Scientist: A lone phenylalanine is the only aromatic residue at this site, on an anti-sigma factor antagonist from an Actinomycetes bacterium.

The target: MEDFSLEIEDRGPSGALIVARGELSIMSAPGLAVEIGALVSRGVRRVVLDLGEVVFADSTGLGFLLNGLRRLSRVGGQLVLVVPPGHVHRVFEMTRLDGVFHLMDTRAQALGELGLAAVGAEG

The starting 85-residue minibinder: MKLKLGESDEELIEAMRRALERLKKVASEDFVDGLEYLYEQAKKNRPRIDFYVYSFFFLYLSFLRENGIEFTEEERKIARDLGIV

In silico complex, binder last:
Amino acid sequence: MEDFSLEIEDRGPSGALIVARGELSIMSAPGLAVEIGALVSRGVRRVVLDLGEVVFADSTGLGFLLNGLRRLSRVGGQLVLVVPPGHVHRVFEMTRLDGVFHLMDTRAQALGELGLAAVGAEG
Amino acid sequence: MKLKLGESDEELIEAMRRALERLKKVASEDFVDGLEYLYEQAKKNRPRIDFYVYSFFFLYLSFLRENGIEFTEEERKIARDLGIV
């Protein structure tokens, strides 16, 4: 699907960065849920999901994000979302999911929050 | 913001349970599992119950609308109370 993409960067044995682009909806969100599940199965516990290039999210997409949060929560893991100011951030505010997810404005902040900035980023 | 469906925490939680039962008949397991997270949090984190209830019904009712599923009378009342339609 040319309009939606996921890129996954390993950030050590227990950390990962997922970068999403495009639209988060019924057509795209199942792939994200699968990837989070796979990361958890491999022992990943600290995940940054960067939504900075996501331009649209509907209720189905947000529900699948909650599924991912649930999977991580069940194993004691953490999920931090990168959601810069803008339209998608307003969607989180309107749904009050900004009180459910841990949101940060930038990738650097989110990686720092989970102690992942030094992993794979030094050089 | 408050729902006017009976205002005890237990009544709000029961309304969510009923909504989940209906949702299981029309939505994917992955989506249902996502909304179950909010239901679980509402039960576990009572001081913040209003946040979880609001988010739950916002997503639930939006899903029904996005998929052309008619609201019941109870769901129409919830939508009005929350300002969702």
């Amino acid at each position: 699907m040319e309009d939606f993409s996921l890129e996954i960067e390993d950030r050590g044995p227990s950390g990962a960065l997922i970068v999403a682009r495009g639209e988060l909806s019924i057509m795209s969100a199942p792939g994200l849920a699968v990837e989070i599940g796979a990361l958890v199965s491999r022992g990943v516990r600290r995940v940054v999901l960067d939504l900075g290039e996501v331009v649209f999210a509907d209720s189905t997409g947000l529900g699948f994000l909650l599924n991912g949060l649930r999977r991580l929560s069940r194993v004691g893991g953490q999920l931090v979302l990168v959601v810069p100011p803008g339209h998608v951030h307003r969607v989180f505010e309107m749904t009050r999911l900004d009180g459910v997810f841990h949101l940060m404005d930038t990738r650097a902040q989110a990686l720092g929050e989970l102690g992942l900035a030094a992993v794979g980023a030094e050089g | 913001m408050k729902l006017k469906l009976g205002e005890s925490d237990e009544e709000l939680i029961e309304a969510m349970r009923r909504a989940l039962e209906r949702l299981k008949k029309v939505a994917s397991e992955d989506f249902v599992d996502g909304l179950e997270y909010l239901y679980e949090q509402a039960k576990k984190n009572r001081p913040r119950i209003d946040f979880y209830v609001y988010s739950f019904f916002f997503l639930y009712l939006s899903f029904l609308r996005e998929n052309g599923i008619e609201f019941t009378e109870e769901e129409r009342k919830i939508a009005r109370d929350l300002g969702i339609v």

Colleague: The structures and binding effects are all computed, so they may be mistaken.

Scientist: Does Tyr52→Arg + Glu66→Met in the binder weaken or strengthen binding?

Colleague: Neither; predicted binding is steady. Arg52 mostly gives up the tyrosine's contact with target Val100. Met66 removes a negative charge beside target Asp58 but loses a hydrogen bond to target Ser59, so the effects may cancel.

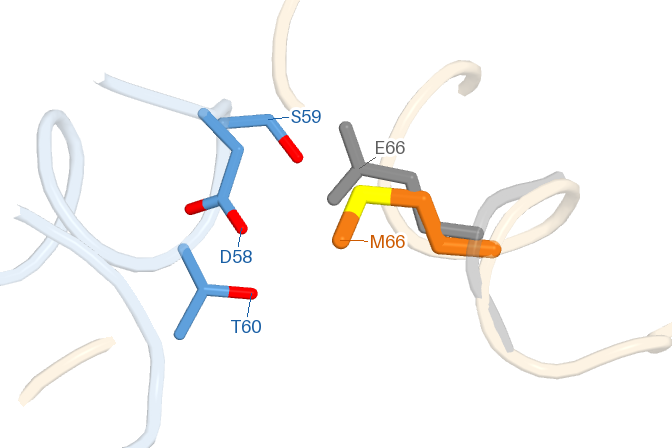
Glu66→Met near target Asp58, Ser59 and Thr60, with the old side chain gray, the new orange and the target blue. Only one of the repeated predictions is pictured each time, with dashes for its possible hydrogen bonds; a bond that most other predictions lack is treated as absent in the text.

Scientist: Does Phe31→Trp + Leu35→Glu + Phe58→Arg strengthen binding?

Colleague: No, it is predicted to be far weaker, with no reliable bound arrangement. Originally Phe31 lies against target Thr60 and Gly63, and Phe58 against target Met94 and Thr95. Extra bulk or new charges may disrupt that fit.

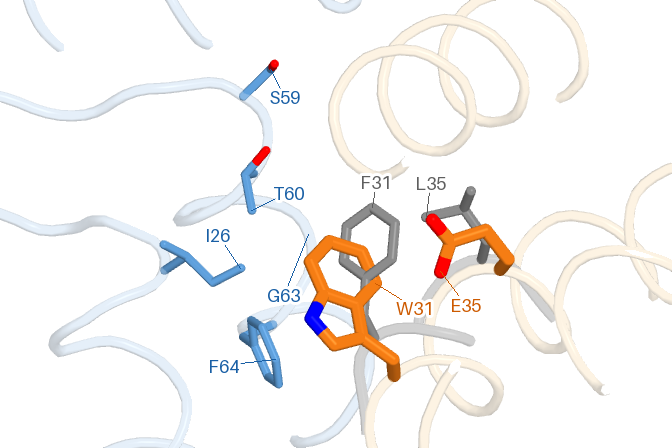
Phe31→Trp + Leu35→Glu near target Thr60, Gly63 and Phe64.

Scientist: Could you check whether Asp33→Glu + Ser62→Val + Glu66→Ile makes a stronger partner than the running best?

Colleague: No, an equivalent one in the predictions. Position 33 trades a salt bridge with target Arg70 for a hydrogen bond to target Asn67. Val62 stays peripheral, and Ile66 sheds both the glutamate's repulsion and its hydrogen bond.

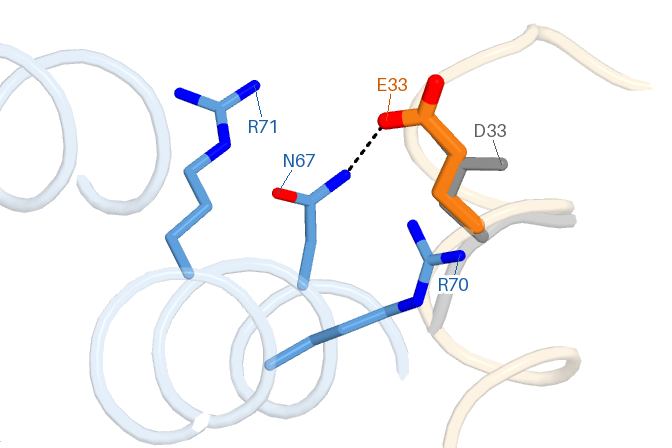
Asp33→Glu near target Asn67, Arg70 and Arg71.

Scientist: Does Phe58→Thr + Glu66→Lys weaken or strengthen binding?

Colleague: It weakens predicted binding. Lys66 forms a salt bridge with target Asp58, but the small Thr58 reaches only target Thr95, leaving Met94. The lost nonpolar contact may outweigh the charge pair.

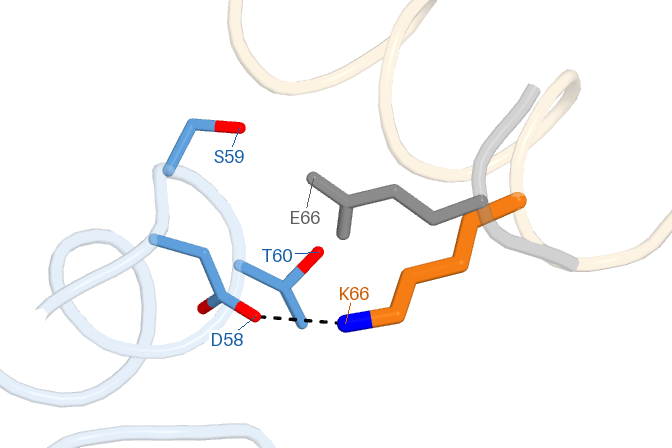
Glu66→Lys near target Asp58, Ser59 and Thr60.

Scientist: Does Tyr37→Asp + Phe58→Leu strengthen binding?

Colleague: No, predicted binding falls sharply, and the binder cannot be placed with confidence. Two rings go at once, including Tyr37, which rested on target Leu69 and Arg70. A short, charged aspartate probably covers that surface poorly.

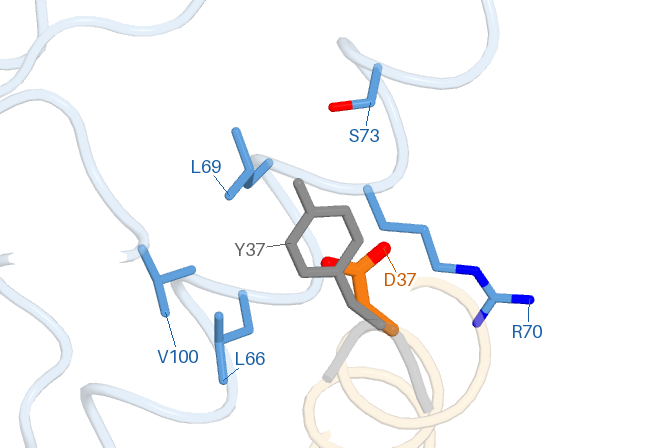
Tyr37→Asp near target Leu69 and Arg70.

Scientist: Would Met1→Tyr + Phe31→Ala + Arg48→Lys make a stronger partner?

Colleague: No, a far weaker one is predicted. Ala31 leaves target Thr60 and Gly63 uncovered, and Lys48 loses the arginine's hydrogen bond to the backbone of target Gly99. Either could matter, while position 1 stays marginal.

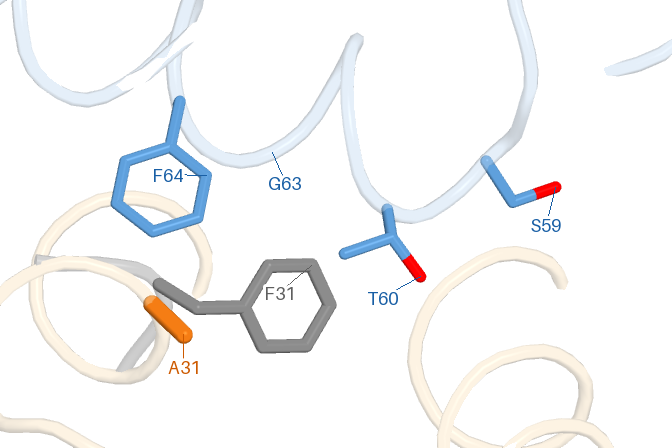
Phe31→Ala near target Thr60, Gly63 and Phe64.

Scientist: Which way does Tyr54→Phe + Ser55→Ile move binding?

Colleague: It strengthens predicted binding, and this variant becomes the running best. Phe54 keeps target Arg96 but leaves Thr95. Ile55 gives up serine's hydrogen bond to the target Thr95 backbone and nestles against Arg96 and Leu97. Nonpolar contact plausibly suits this patch, though the two replacements share the credit.

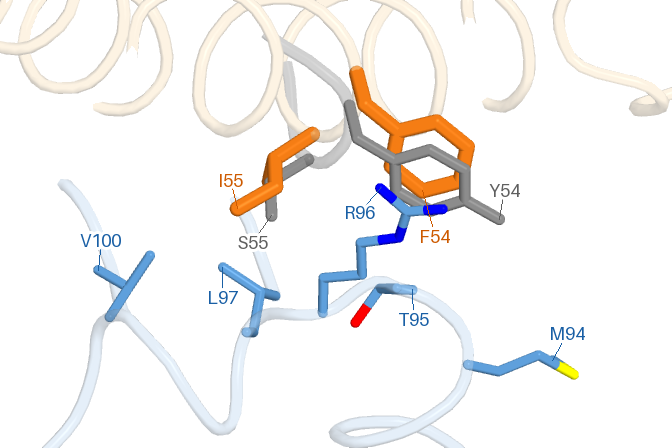
Tyr54→Phe + Ser55→Ile near target Thr95, Arg96 and Leu97.

Scientist: Does Asp30→Glu + Asp33→Gly + Phe54→Tyr strengthen it further?

Colleague: No, predicted binding stays about the same. Positions 30 and 33 lose salt bridges to target Arg71 and Arg70, while binder Glu40 gains one with target Arg74. Either ring at 54 contacts target Arg96. These charge pairs seem negotiable.

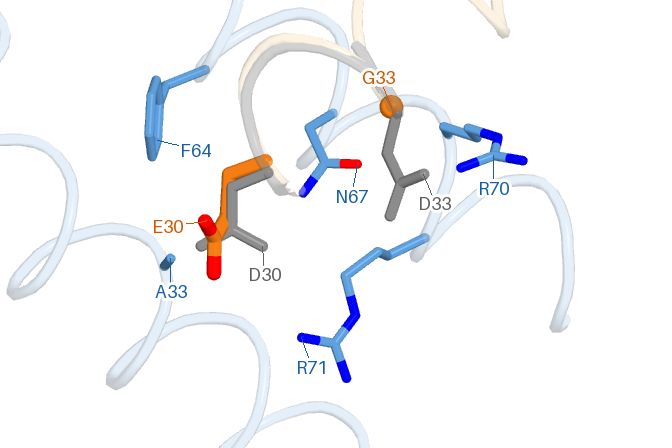
Asp30→Glu + Asp33→Gly near target Phe64, Asn67, Arg70 and Arg71.

Scientist: Is Glu14→Gly + Tyr37→Phe a stronger partner than the running best?

Colleague: No, it is computed to be equivalent. Position 14 makes no lasting target contact either way. Phe37 keeps target Leu69 and Arg70 and adds Leu66, so the hydroxyl looks dispensable.

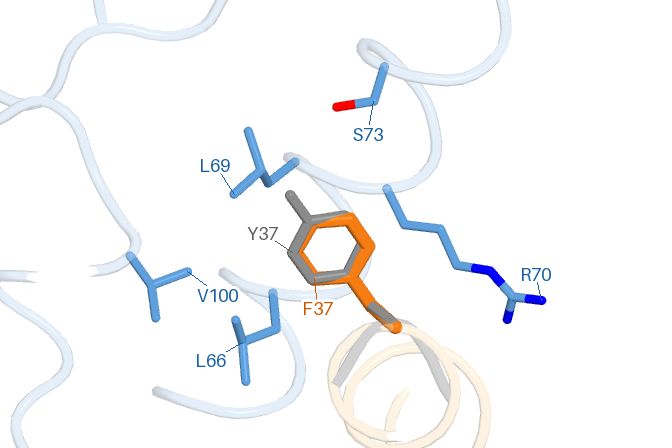
Tyr37→Phe near target Leu66, Leu69 and Arg70.

Scientist: Does Ser28→Pro + Tyr37→Phe + Phe51→Glu weaken or strengthen binding?

Colleague: It strengthens binding in the model, and all three replacements carry forward. Pro28 settles against target Phe64, that lone aromatic, which serine only grazed. Phe37 keeps the tyrosine's contacts, and Glu51 withdraws from target Gly99 and Val100. Since Phe37 made little difference earlier, the gain probably involves proline's ring or Glu51.

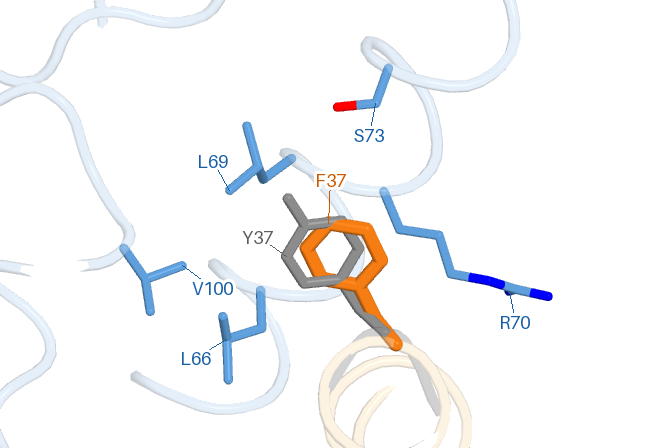
Tyr37→Phe near target Leu69 and Arg70.

Scientist: Does Phe54→Glu + Ile55→Phe + Ser62→Leu strengthen binding?

Colleague: No, predicted binding gets much weaker. Glu54 gains a salt bridge with target Arg96, and Leu62 meets target Ser59. However, Phe55 shifts from target Leu97 toward Gly99 and Val100, and binder Phe63 loses its backbone hydrogen bond to target Ser59. The larger side chains may unseat this helix.

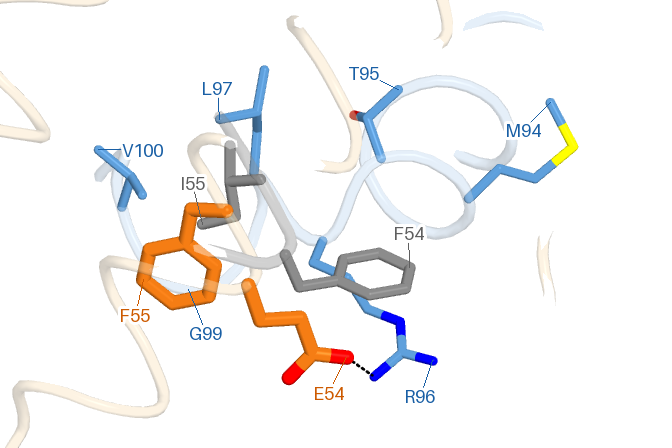
Phe54→Glu + Ile55→Phe near target Arg96, Leu97 and Val100.

Scientist: Could Phe37→Tyr + Arg48→Glu + Phe63→Leu make a stronger partner?

Colleague: No, the prediction is a much weaker one. Tyr37 and Leu63 preserve their predecessors' contacts, but Glu48 loses the hydrogen bond to target Gly99. Glutamate cannot donate to a backbone carbonyl as arginine can, although Leu63 might also disturb the binder's own packing.

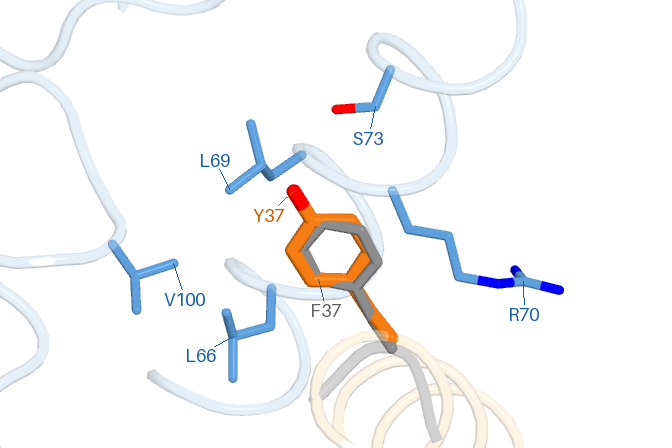
Phe37→Tyr near target Leu69 and Arg70.

Scientist: Does Lys2→Val + Leu59→Phe weaken or strengthen binding?

Colleague: It greatly weakens predicted binding. Position 2 only brushes the target. Phe59 keeps leucine's contacts with target Ser59, Leu62 and Leu97 and adds Gly63 and Thr95, but binder Pro28, Phe31 and Asp33 each lose a contact. The ring may be wedging their helix away.

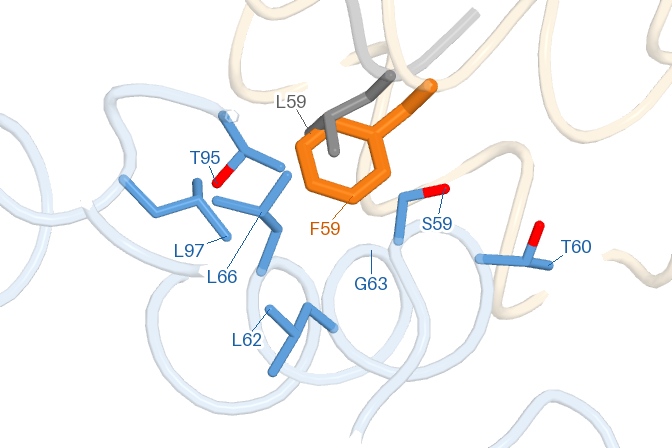
Leu59→Phe near target Ser59, Leu62, Gly63 and Leu97.

Scientist: Does Pro28→Gln + Asp30→Phe + Leu59→Phe strengthen binding?

Colleague: No, it is again modelled as far weaker. Phe30 spreads over target Val34, Phe64 and Asn67, but Gln28 largely leaves target Phe64. With Phe59 present, binder Phe31 loses target Ser59 and Thr60, which also suggests crowding.

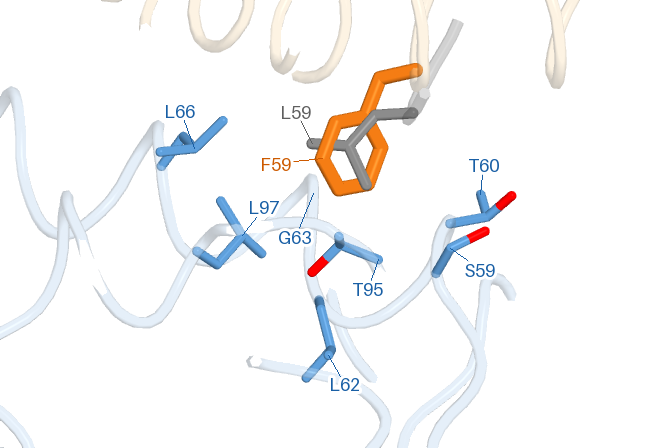
Leu59→Phe near target Ser59, Thr60 and Gly63.

Scientist: Would Leu38→Ala + Arg48→Glu + Glu66→Gln make a stronger partner?

Colleague: No, a weaker one is expected. Ala38 hardly reaches target Leu66, and Glu48 again drops target Gly99. Gln66 removes the repulsion from target Asp58 and keeps one hydrogen bond to target Ser59, apparently too little compensation.

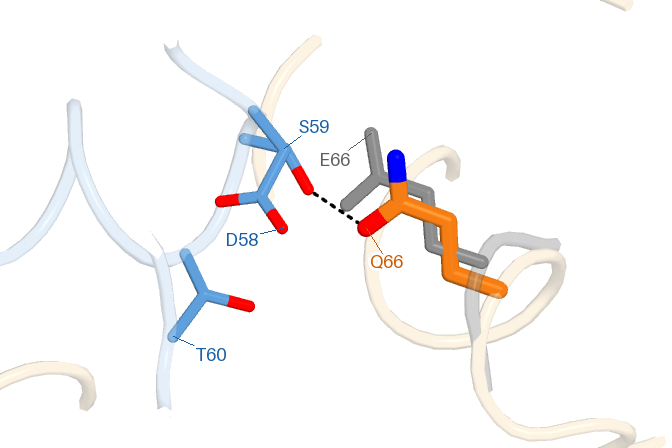
Glu66→Gln near target Asp58 and Ser59.

Scientist: What does Met1→Val + Lys2→Leu + Leu59→Phe do to binding?

Colleague: It weakens predicted binding severely. Val1 loses a backbone hydrogen bond to target Arg96, Leu2 makes no steady contact, and binder Phe31, Asp33 and Ile55 all lose contacts. Phe59 is never tested alone, but its recurrence in these large drops suggests it is too big.

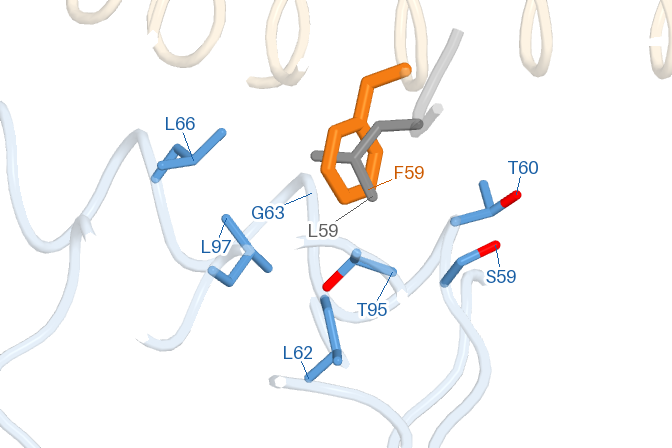
Leu59→Phe near target Ser59, Leu62 and Leu97.

Scientist: Does Asp33→Gly + Glu66→Arg strengthen binding?

Colleague: No, predicted binding gets weaker. Arg66 pairs with target Asp58 but abandons the hydrogen bonds to target Ser59. Gly33 loses its hold on target Asn67 and Arg70, though binder Glu36 and Glu40 take up the arginine. Glycine was tolerated here earlier, so the lost hydrogen bonds may matter more.

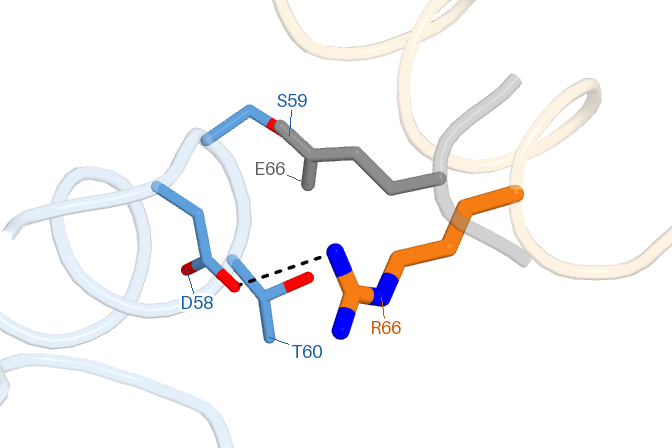
Glu66→Arg near target Asp58 and Ser59.

Scientist: Is Asp30→Glu + Phe31→Leu + Phe54→Met a stronger partner than the running best?

Colleague: No, a far weaker one by prediction. Glu30 and Met54 still meet target Phe64 and Arg96, respectively. Leu31 keeps target Gly63 and Phe64 but loses Ser59 and Thr60. Glycine's missing side chain probably leaves a surface that phenylalanine fits especially well.

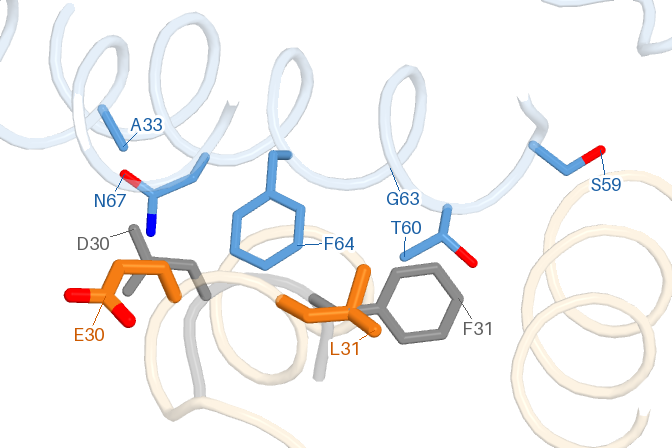
Asp30→Glu + Phe31→Leu near target Ser59, Thr60, Gly63 and Phe64.

Scientist: Which design is best overall?

Colleague: The one carrying Ser28→Pro + Tyr37→Phe + Phe51→Glu + Tyr54→Phe + Ser55→Ile. It is predicted to bind better than the start, with a confidently modelled interface.

Its sequence: MKLKLGESDEELIEAMRRALERLKKVAPEDFVDGLEFLYEQAKKNRPRIDEYVFIFFFLYLSFLRENGIEFTEEERKIARDLGIV

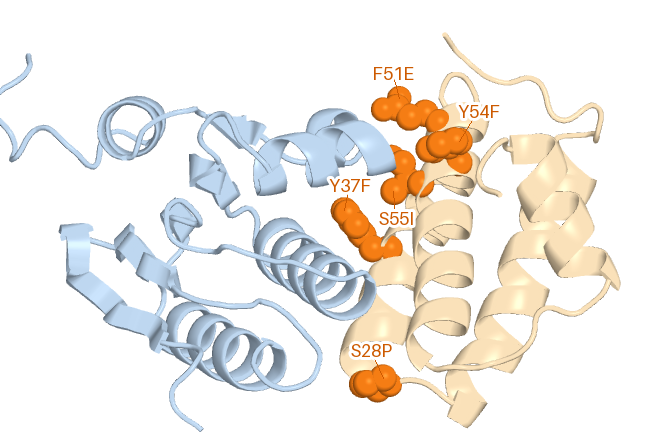
The final complex, with the target pale blue, the binder pale orange and side chains that differ from the start as orange spheres.

Scientist: So what does this target want from a binder?

Colleague: The predictions favor closely fitted nonpolar side chains, though every variant combines replacements, so single roles are inferred. Binder Phe31 covers the surface around target Gly63, Leu59 meets target Leu62 and Leu97, and Phe58 covers target Met94 and Thr95. Around them, the favored residues are proline at 28 against target Phe64, a ring at 37 over target Leu69 and Arg70, leucine at 38 on target Leu66, and a ring at 54 with isoleucine at 55 by target Arg96. Binder Arg48 and Glu66 supply hydrogen bonds to target Gly99 and Ser59.

The predictions argue against enlarging position 59, replacing Phe31 or Phe58, making position 48 acidic, or giving up well-fitted contacts for an extra salt bridge.